# Substitutions in a minibinder against type-4 uracil-DNA glycosylase

Target sequence: MIELYREVSSCTRCRLHEGRTKAVFGAGDAGADLMFIGEAPGAEEDRQGLPFVGRAGQLLNELLAGIELRRDDVFVANILKSRPPGNRDPQPDEIEACWPYLERQIQLIEPRVIATLGNFATKKITGSQVGITRVRGTPQVHELAGRTVFVFPVLHPAAALRTPSLAETLREDFAKLPGLLREPLPELEPPADAAMDPVAARPDPASQLDLFG

Starting binder sequence: SDAERERRMIRIMYFGGPVRKAERVLARLEAAGEGDSERARAIRELREQYRAAIERDDDARMIALFYRLRIYLKQ

This is the structural model for those sequences.
């Protein structure tokens, strides 16, 4: 984790480093069971070097509090670690250059649930062109970075800043996360390349109810 | 120095969460009558060592304890 943070902070793999103020690695628990993945840093995130610190980030904190979680109980990241000029959509070469960092974060954190924030992040993570309004609030099973995880698409919190009624939709979807965090993953085994960790004894998926303490 | 402040920030930002999770898991184990189990004893012992490693800025020890503590927290 620490070495990856330094690689991201000084990254020059794509042109976006030329225009950024600070790289945005991510924030939260290095061992989180719940990871949020958005598209890219915005202006406030770029200035501070922290993910989701603007008005959308404040709503994210409220949504987490509504399910008895704090920001430091989860991990929050973006597909891109550097802000695109004018908040334009990420370009394919920028994603390709930056994607290995996200893969390493998933491998190191070992999340059970990845919540994708908004249409862009959902399409990139699921590999589907189906729009967010059709898939939000329904868990999917995916293999990401050599790991089986639940992917849980939700609206981007920024959508509720423009259309306040969407905050209720977000609250309804977030209310499903505690139950999903307790669901057994299909074929859940520690990865062989999860490295020198001892193999965890997990013969009974129901015994994983400790996710919420 | 700037490097030392950065390391301290990283420890606080990314490695504090397992301590809170350990406290929640222990509370659940105690409520279930398992407060004297081998798992509960291991979590208590590892949590104290992990917290001390963070406070002493001992990155190598913190990382080793992080993975040991994680085994008991993810059961």
């Amino acid at each position: 984790m620490i070495e990856l943070y330094r690689e991201v902070s000084s990254c020059t793999r794509c042109r976006l480093h030329e225009g950024r103020t600070k790289a945005v690695f991510g924030a939260g628990d290095a061992g989180a069971d719940l990871m949020f993945i958005g598209e890219a840093p915005g202006a406030e995130e770029d200035r501070q070097g922290l993910p989701f610190v603007g008005r959308a980030g404040q709503l994210l904190n409220e949504l987490l509090a509504g399910i008895e979680l704090r920001r430091d109980d989860v991990f929050v990241a973006n597909i891109l670690k550097s802000r695109p000029p004018g908040n334009r959509d990420p370009q394919p070469d920028e994603i390709e250059a930056c994607w290995p960092y996200l893969e390493r974060q998933i491998q190191l954190i070992e999340p059970r649930v990845i919540a994708t924030l908004g249409n862009f992040a959902t399409k990139k993570i699921t590999g589907s062109q189906v729009g967010i309004t059709r898939v939000r609030g329904t868990p999917q099973v995916h293999e990401l970075a050599g790991r089986t995880v639940f992917v849980f698409p939700v609206l981007h919190p920024a959508a509720a800043l423009r259309t306040p009624s969407l905050a209720e939709t977000l609250r309804e979807d977030f209310a499903k996360l505690p139950g999903l965090l307790r669901e057994p993953l299909p074929e859940l085994e520690p990865p062989a390349d999860a490295a020198m960790d001892p193999v965890a004894a997990r013969p009974d998926p129901a015994s994983q109810l400790d996710l919420f303490g | 120095s700037d490097a030392e402040r950065e390391r301290r920030m990283i420890r606080i930002m990314y490695f504090g969460g397992p301590v809170r999770k350990a406290e929640r898991v222990l509370a659940r184990l105690e409520a279930a009558g398992e407060g004297d189990s081998e798992r509960a004893r291991a979590i208590r012992e590892l949590r104290e060592q992990y917290r001390a490693a963070i406070e002493r800025d001992d990155d190598a020890r913190m990382i080793a304890l992080f993975y040991r503590l994680r085994i008991y927290l993810k059961q």

The target is a bacterial type-4 uracil-DNA glycosylase, and the binder is a helical protein of 75 residues. The site combines a largely nonpolar target patch (Ile2, Tyr5, Phe75 and the loop around Ala30) with the acidic residues Asp33, Asp72, Asp73 and Glu110. At the start, binder helices 1 and 3 meet the patch with hydrophobic side chains and the acids with lysines and arginines.

All structures and outcomes here are predictions from a structural model, plausible but not verified by experiment. Each trial alters the incumbent, the best binder so far, and is judged against it.

## 1. K21Y

With K21Y in helix 1, the modelled interface deteriorates sharply, and the starting design remains the incumbent. Binder Lys21 forms a salt bridge with target Asp33, whereas the tyrosine variant cannot be placed reliably. The substitution both removes a charge and adds a bulky ring, which may fit poorly beside this acidic loop.

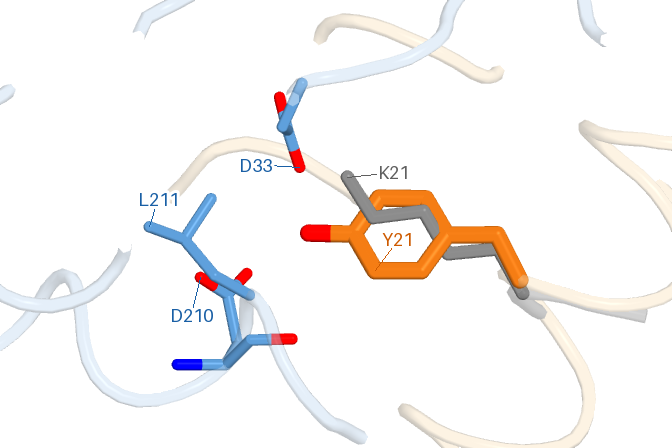
K21Y overlaid on the earlier pose, with the old side chain in gray, the new one in orange and target Asp33, Asp210 and Leu211 in blue. In every panel, a dashed line is a polar contact in that particular model; only those that persist from model to model count as bonds in the text.

## 2. R28H

R28H, further along helix 1, leaves the modelled interface essentially unchanged and is not kept. Neither side chain has a lasting contact with the target, which may explain the tolerance. Elsewhere, binder Ala64 meets target Pro205, and a hydrogen bond to the backbone of target Glu110 passes from binder Lys74 to binder Arg70.

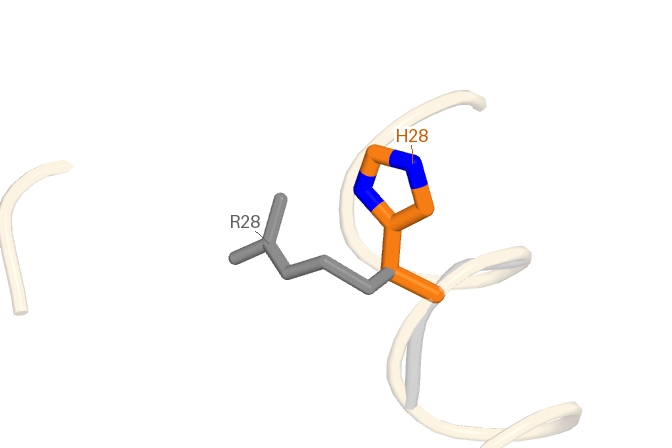
R28H, with the old binder overlaid on the new pose and no target residue close enough to draw.

## 3. I10E and K21I

I10E and K21I enter helix 1 together, and the modelled interface deteriorates severely. In the incumbent, which stays, Ile10 rests against target Ile2 and Tyr5 while Lys21 pairs with target Asp33. The variant has no dependable pose. A charge on the nonpolar patch and a hydrophobic group beside an acid are both plausible liabilities, but their effects cannot be separated.

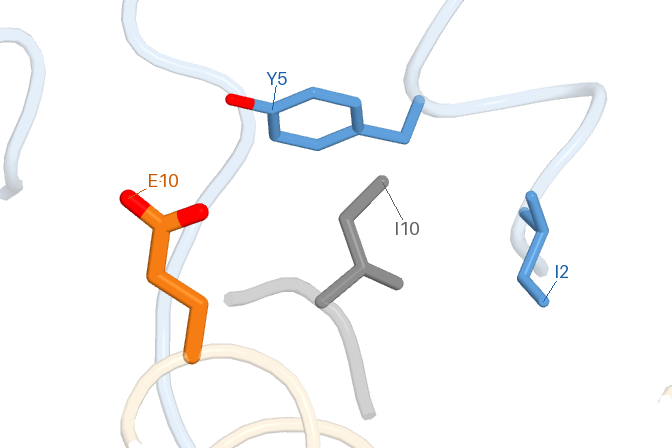
I10E overlaid on the earlier pose, beside target Ile2 and Tyr5.

## 4. E6Y

After E6Y, early in helix 1, the modelled interface deteriorates, so the substitution is dropped. Binder Glu6 only grazes target Tyr5 and Arg6, yet with tyrosine the binder's placement becomes uncertain. Such light contacts explain little, though glutamate may offer a useful attraction to the target arginine.

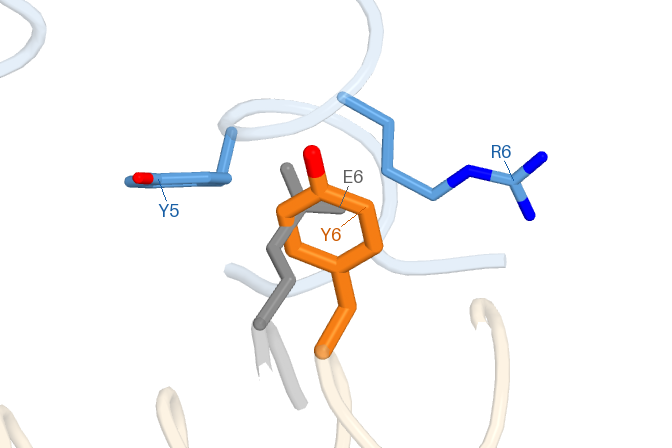
E6Y beside target Tyr5 and Arg6.

## 5. K21N

K21N improves the modelled interface and joins the incumbent. The salt bridge from this helix 1 position to target Asp33 disappears, and Asn21 makes no persistent contact of its own. Binder Lys74, however, gains hydrogen bonds to the backbone of target Gly31 and Ala32. A small polar residue may leave Lys74 room to settle against that loop. Because the bridge proves dispensable, the tyrosine result in trial 1 more likely reflects bulk or hydrophobicity than lost charge.

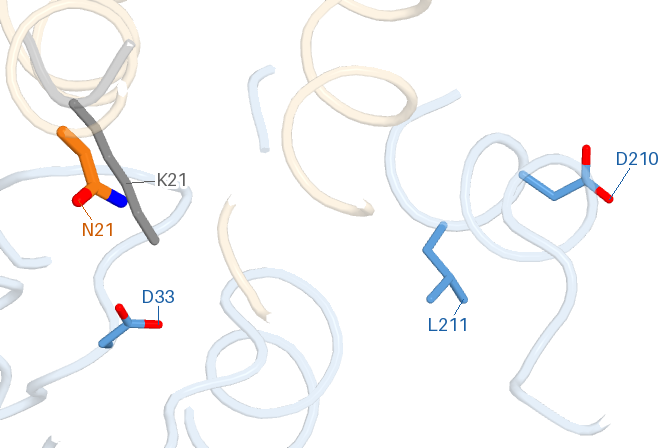
K21N with target Asp33, Asp210 and Leu211.

## 6. R20A

R20A shortens a helix 1 side chain, and the modelled interface deteriorates greatly. Binder Arg20 forms salt bridges with target Asp72 and Asp73 and lies against target Arg70, despite their like charges. Alanine cannot make those bridges, and no reliable pose emerges. Arg20 appears to be an anchor and is retained.

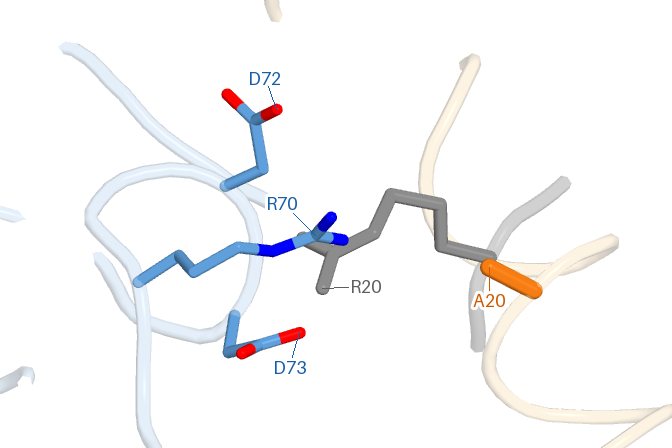
R20A facing target Arg70, Asp72 and Asp73.

## 7. D57E

With D57E, in the loop before helix 3, the modelled interface improves, giving a new incumbent. Neither acid holds a contact with the target. Binder Asp59 and Ile63 gain packing against Phe212 and Gln208, respectively, near the target's C-terminus, while binder Phe15 loses target Met1. The benefit seems indirect, perhaps an adjustment of the loop to the longer side chain.

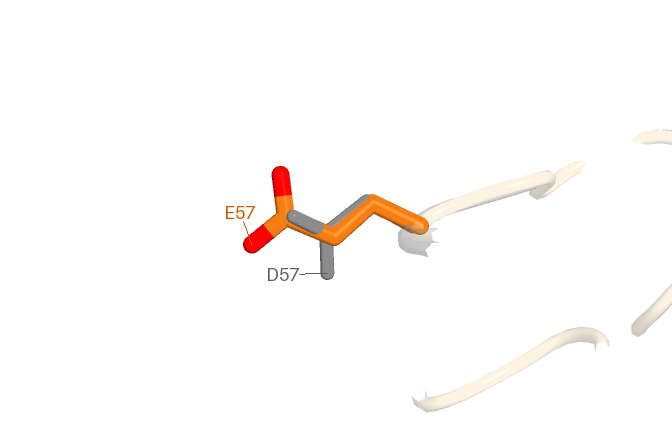
D57E, with the old binder overlaid on the new pose and no target residue within drawing range.

## 8. R7Y

R7Y in helix 1 makes the modelled interface deteriorate, and the incumbent stands. Binder Arg7 lies against target Phe212 and hydrogen-bonds to its backbone. Tyr7 instead touches target Ile2 and hydrogen-bonds to target Arg6. These new contacts apparently do not make up for the arginine's hold on the target's tail.

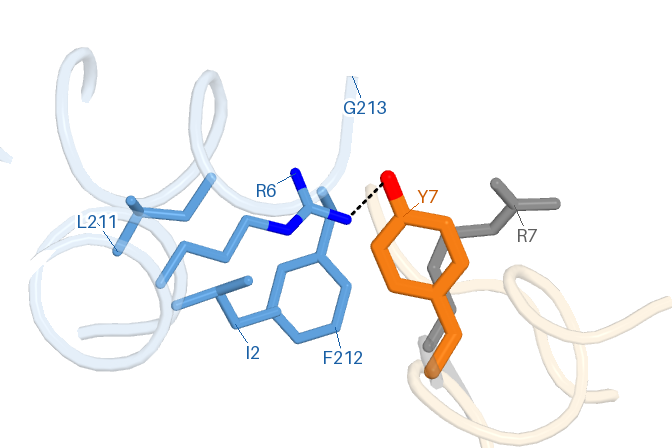
R7Y among target Ile2, Arg6, Leu211, Phe212 and Gly213.

## 9. I10V and Y14K

When I10V and Y14K are combined in helix 1, the modelled interface deteriorates drastically, and neither is kept. Binder Ile10 touches target Ile2. Binder Tyr14 nestles among target Tyr5, Phe25, Gly26, Ala27 and Phe75, with hydrogen bonds to the backbone of Gly26 and Ala30. The variant cannot be positioned with confidence. Replacing a well-packed ring with a charge is the likelier cause, although the smaller valine may contribute.

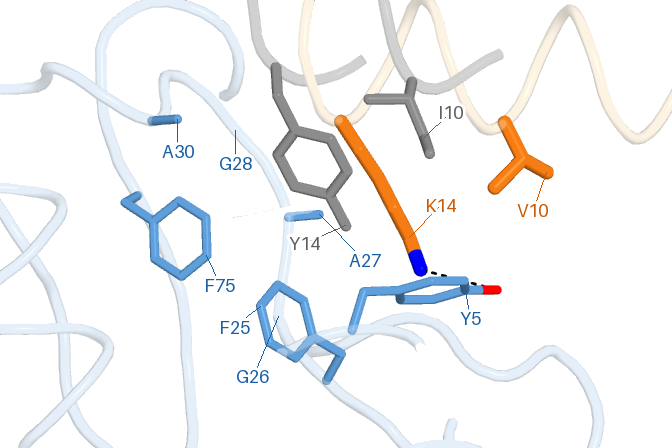
Y14K and I10V with target residues including Tyr5, Phe25, Gly26, Ala27 and Phe75.

## 10. G17D

G17D adds an acid to helix 1; the modelled interface deteriorates steeply, and glycine stays. Binder Gly17 just brushes target Asp29 and Asp72. Asp17 gains a salt bridge with target Arg70, but the pose shifts. Despite new hydrogen bonds to the target backbone elsewhere, binder Phe15 and Pro18 lose their packing on target Ala30 and Asp29, and binder Arg20 loses its bridge to target Asp72. Crowding or repulsion from the nearby acids could be responsible.

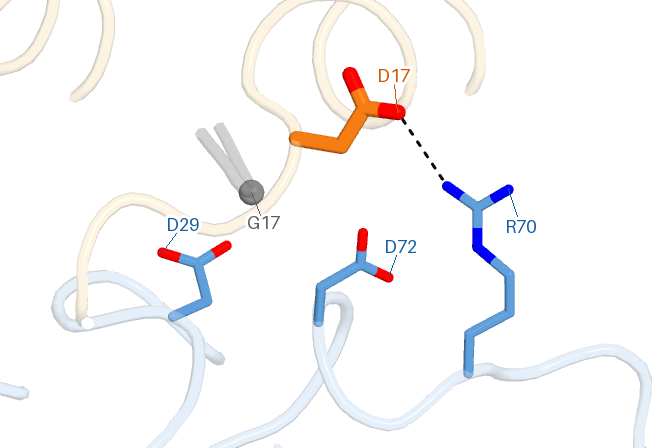
G17D near target Asp29, Arg70 and Asp72.

## 11. M9R and D59L

M9R in helix 1 accompanies D59L in helix 3, and the modelled interface deteriorates heavily. Binder position 9 trades packing on target Tyr5 for a hydrogen bond to the backbone of target Gly49, and position 59 moves from target Phe212 to Ile2. In the shifted pose, binder Phe15 leaves target Ala30, and binder Ile63 leaves target Gln208 and Phe212. Either substitution could drive the loss, and both are discarded.

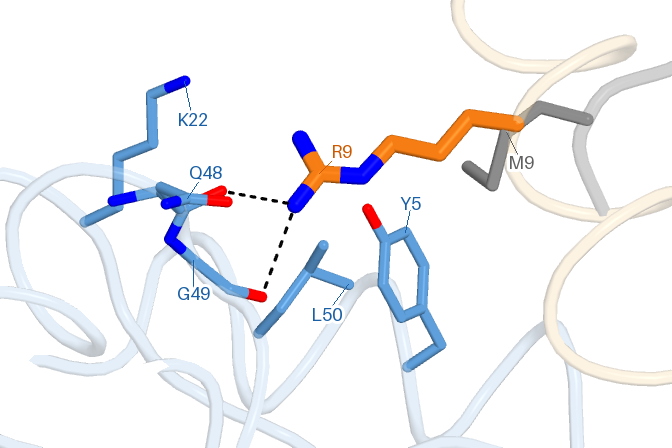
M9R with target Tyr5, Lys22, Gln48, Gly49 and Leu50.

## 12. I54A

With I54A in helix 2, the modelled interface improves greatly, and the variant becomes the incumbent. Neither residue engages the target steadily, but the pose changes. Binder Glu6 now packs against target Tyr5 and binder Ile12 against target Ala27, while binder Arg5 nears the like-charged target Lys22. Binder Tyr14 gives up its packing on target Phe25 and Ala27 and its hydrogen bond to Gly26. A smaller side chain may let the helices repack and reseat helix 1, though the contacts alone do not explain so large a gain.

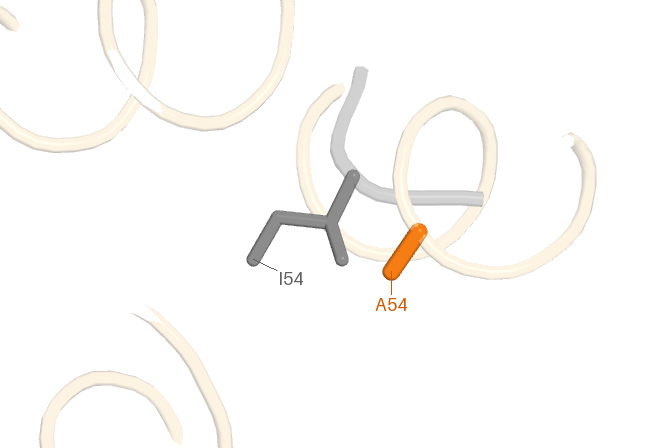
I54A, with no target residue near enough to show.

## 13. Y67K and R70T

Y67K and R70T, both in helix 3, leave the modelled interface about level, so the incumbent holds. Binder Tyr67 skims target Met1, while binder Arg70 forms a salt bridge with target Glu110 and a hydrogen bond to the backbone of target Leu108. Neither replacement keeps a stable contact, though binder Phe66 gains target Gly31. The lost interactions seem to be either minor or compensated.

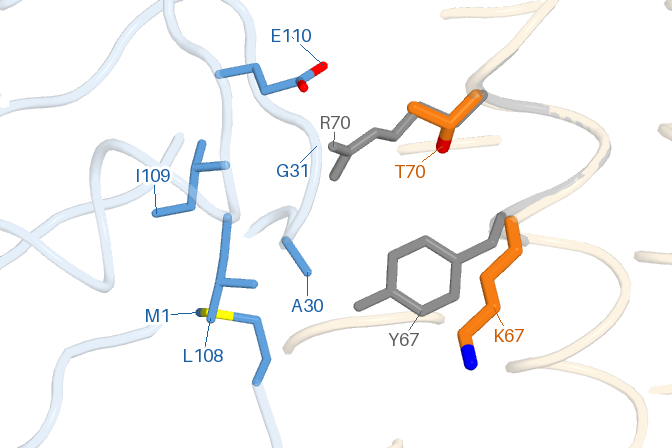
R70T and Y67K with target Met1, Ala30, Gly31, Leu108, Ile109 and Glu110.

## 14. R20K

Under R20K the modelled interface deteriorates, and arginine stays in helix 1. Binder Lys20 preserves the salt bridges to target Asp72 and Asp73 and remains near the positive target Arg70, but no longer packs against it. Together with trial 6, this suggests that charge does part of the work and arginine's broad, flat guanidinium group adds useful packing.

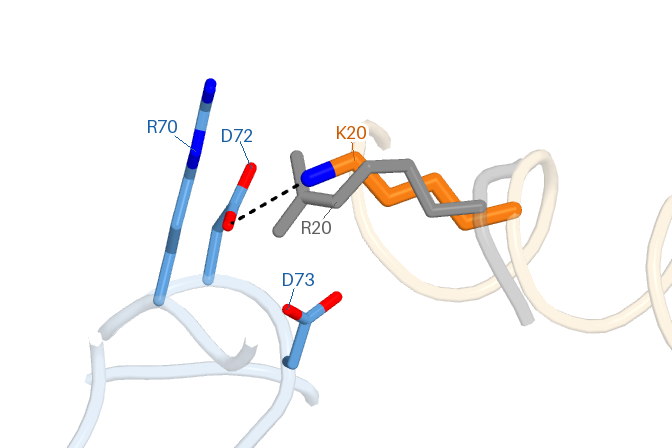
R20K facing target Arg70, Asp72 and Asp73.

## 15. F66Q

F66Q in helix 3 causes the modelled interface to deteriorate and is set aside. Binder Phe66 sits against target Ala30, whereas Gln66 makes only glancing contact with target Asp29, Ala30 and Gly31, and the pose moves. A nonpolar ring probably covers this stretch of small residues better than a flexible amide does.

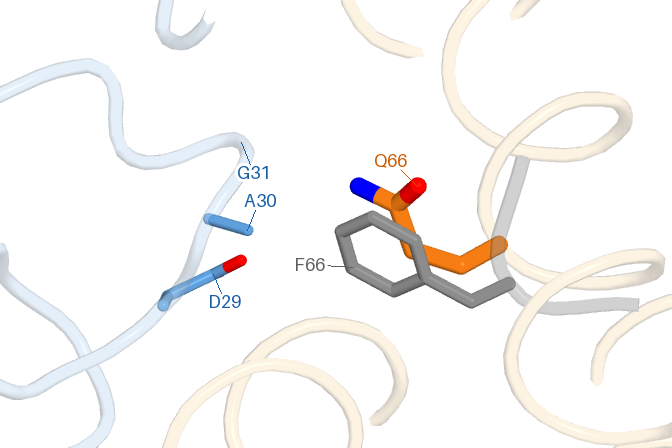
F66Q beside target Asp29, Ala30 and Gly31.

## 16. Y50M and Y67E

Y50M in helix 2 and Y67E in helix 3 together improve the modelled interface, and both are carried forward. Position 50 has no sustained target contact before or after, and position 67 loses its faint touch on target Met1. Binder Tyr14 gains a hydrogen bond to the backbone of target Ile2, and binder Phe66 gains packing on target Gly31, while binder Met13 loses target Phe25. The effect looks indirect and cannot be assigned to either substitution alone.

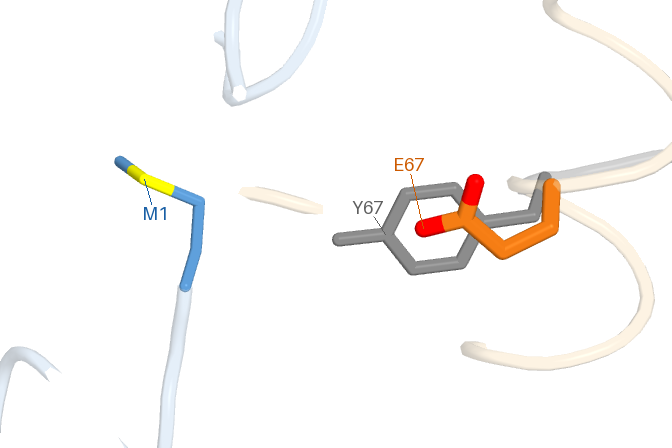
Y67E near target Met1.

## 17. R70N

R70N in helix 3 makes no appreciable difference to the modelled interface and is not adopted. Binder Arg70 bridges to target Glu110 and hydrogen-bonds to the backbone of target Leu108 and Ile109, while Asn70 scarcely reaches target Gly31. As in trial 13, these polar contacts appear expendable, possibly because water satisfies the same groups nearly as well.

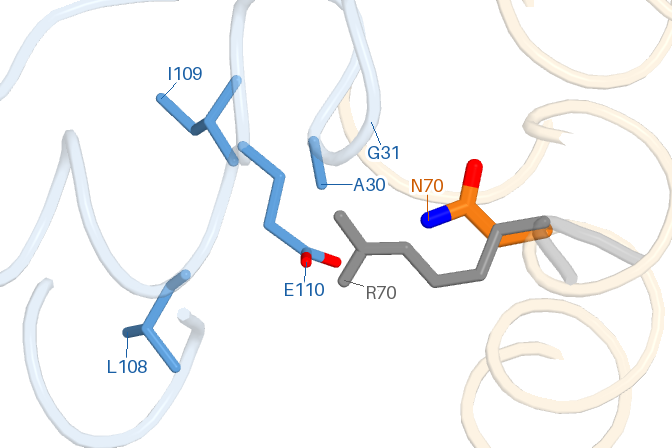
R70N with target Ala30, Gly31, Leu108, Ile109 and Glu110.

## 18. R5H

Following R5H in helix 1, the modelled interface is much the same, and the incumbent is retained. Binder Arg5 lies against the like-charged target Lys22. His5 instead meets target Tyr5, Gly49 and Leu50 and hydrogen-bonds to the Gly49 backbone. The exchange looks chemically favorable, so the contacts do not explain the absence of a gain.

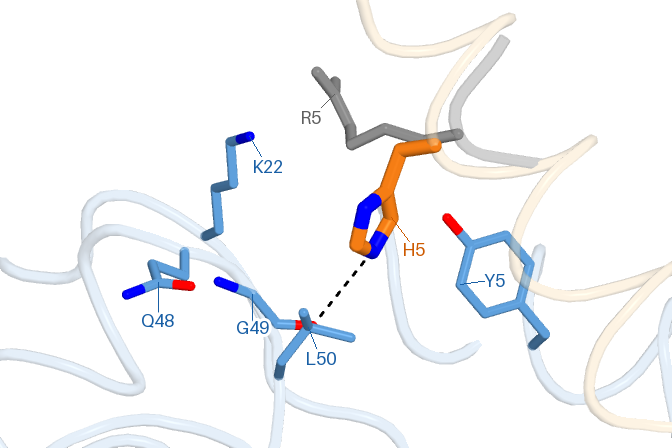
R5H with target Tyr5, Lys22, Gln48, Gly49 and Leu50.

## The final design and what the target wants

The best design carries K21N, Y50M, I54A, D57E and Y67E. Its interface is confidently predicted and much improved over that of the starting design.

Final binder sequence: SDAERERRMIRIMYFGGPVRNAERVLARLEAAGEGDSERARAIRELREQMRAAAEREDDARMIALFERLRIYLKQ

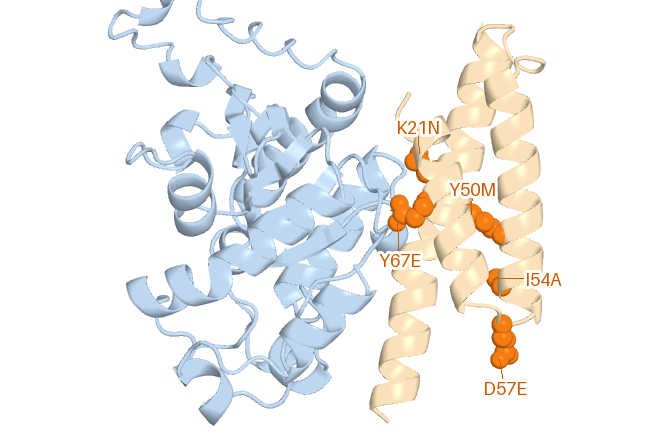
The final complex, with the target in pale blue, the binder in pale orange and side chains that differ from the start as orange spheres.

The predictions favor a nonpolar center on the binder. Met9, Ile10, Ile12, Met13, Tyr14 and Pro18 together cover target Met1, Ile2, Tyr5, Phe75 and the loop from Gly28 to Ala30, although none is tested alone. Binder Phe66 covers target Ala30 and Gly31, and its ring is preferred to glutamine.

Around this center, the predictions favor complementary charges. The clearest case is binder Arg20 against target Asp72 and Asp73, where even lysine falls short. Binder Glu6 pairs with target Arg6. Binder Arg24 and Lys74 bridge to target Asp73 and Asp33, respectively, but are never varied. Binder positions 5, 28 and 70 tolerate the replacements tried, so a visible contact need not be an important one.

The models also favor a small polar asparagine at binder position 21 and alanine at 54. None of the retained substitutions makes a steady target contact itself, which suggests that they help by changing how other residues are presented. The changes to avoid, on these predictions, are tyrosine at binder positions 6, 7 or 21, aspartate in place of Gly17, and probably new charges at 9, 10 or 14, though those are tried only alongside other substitutions.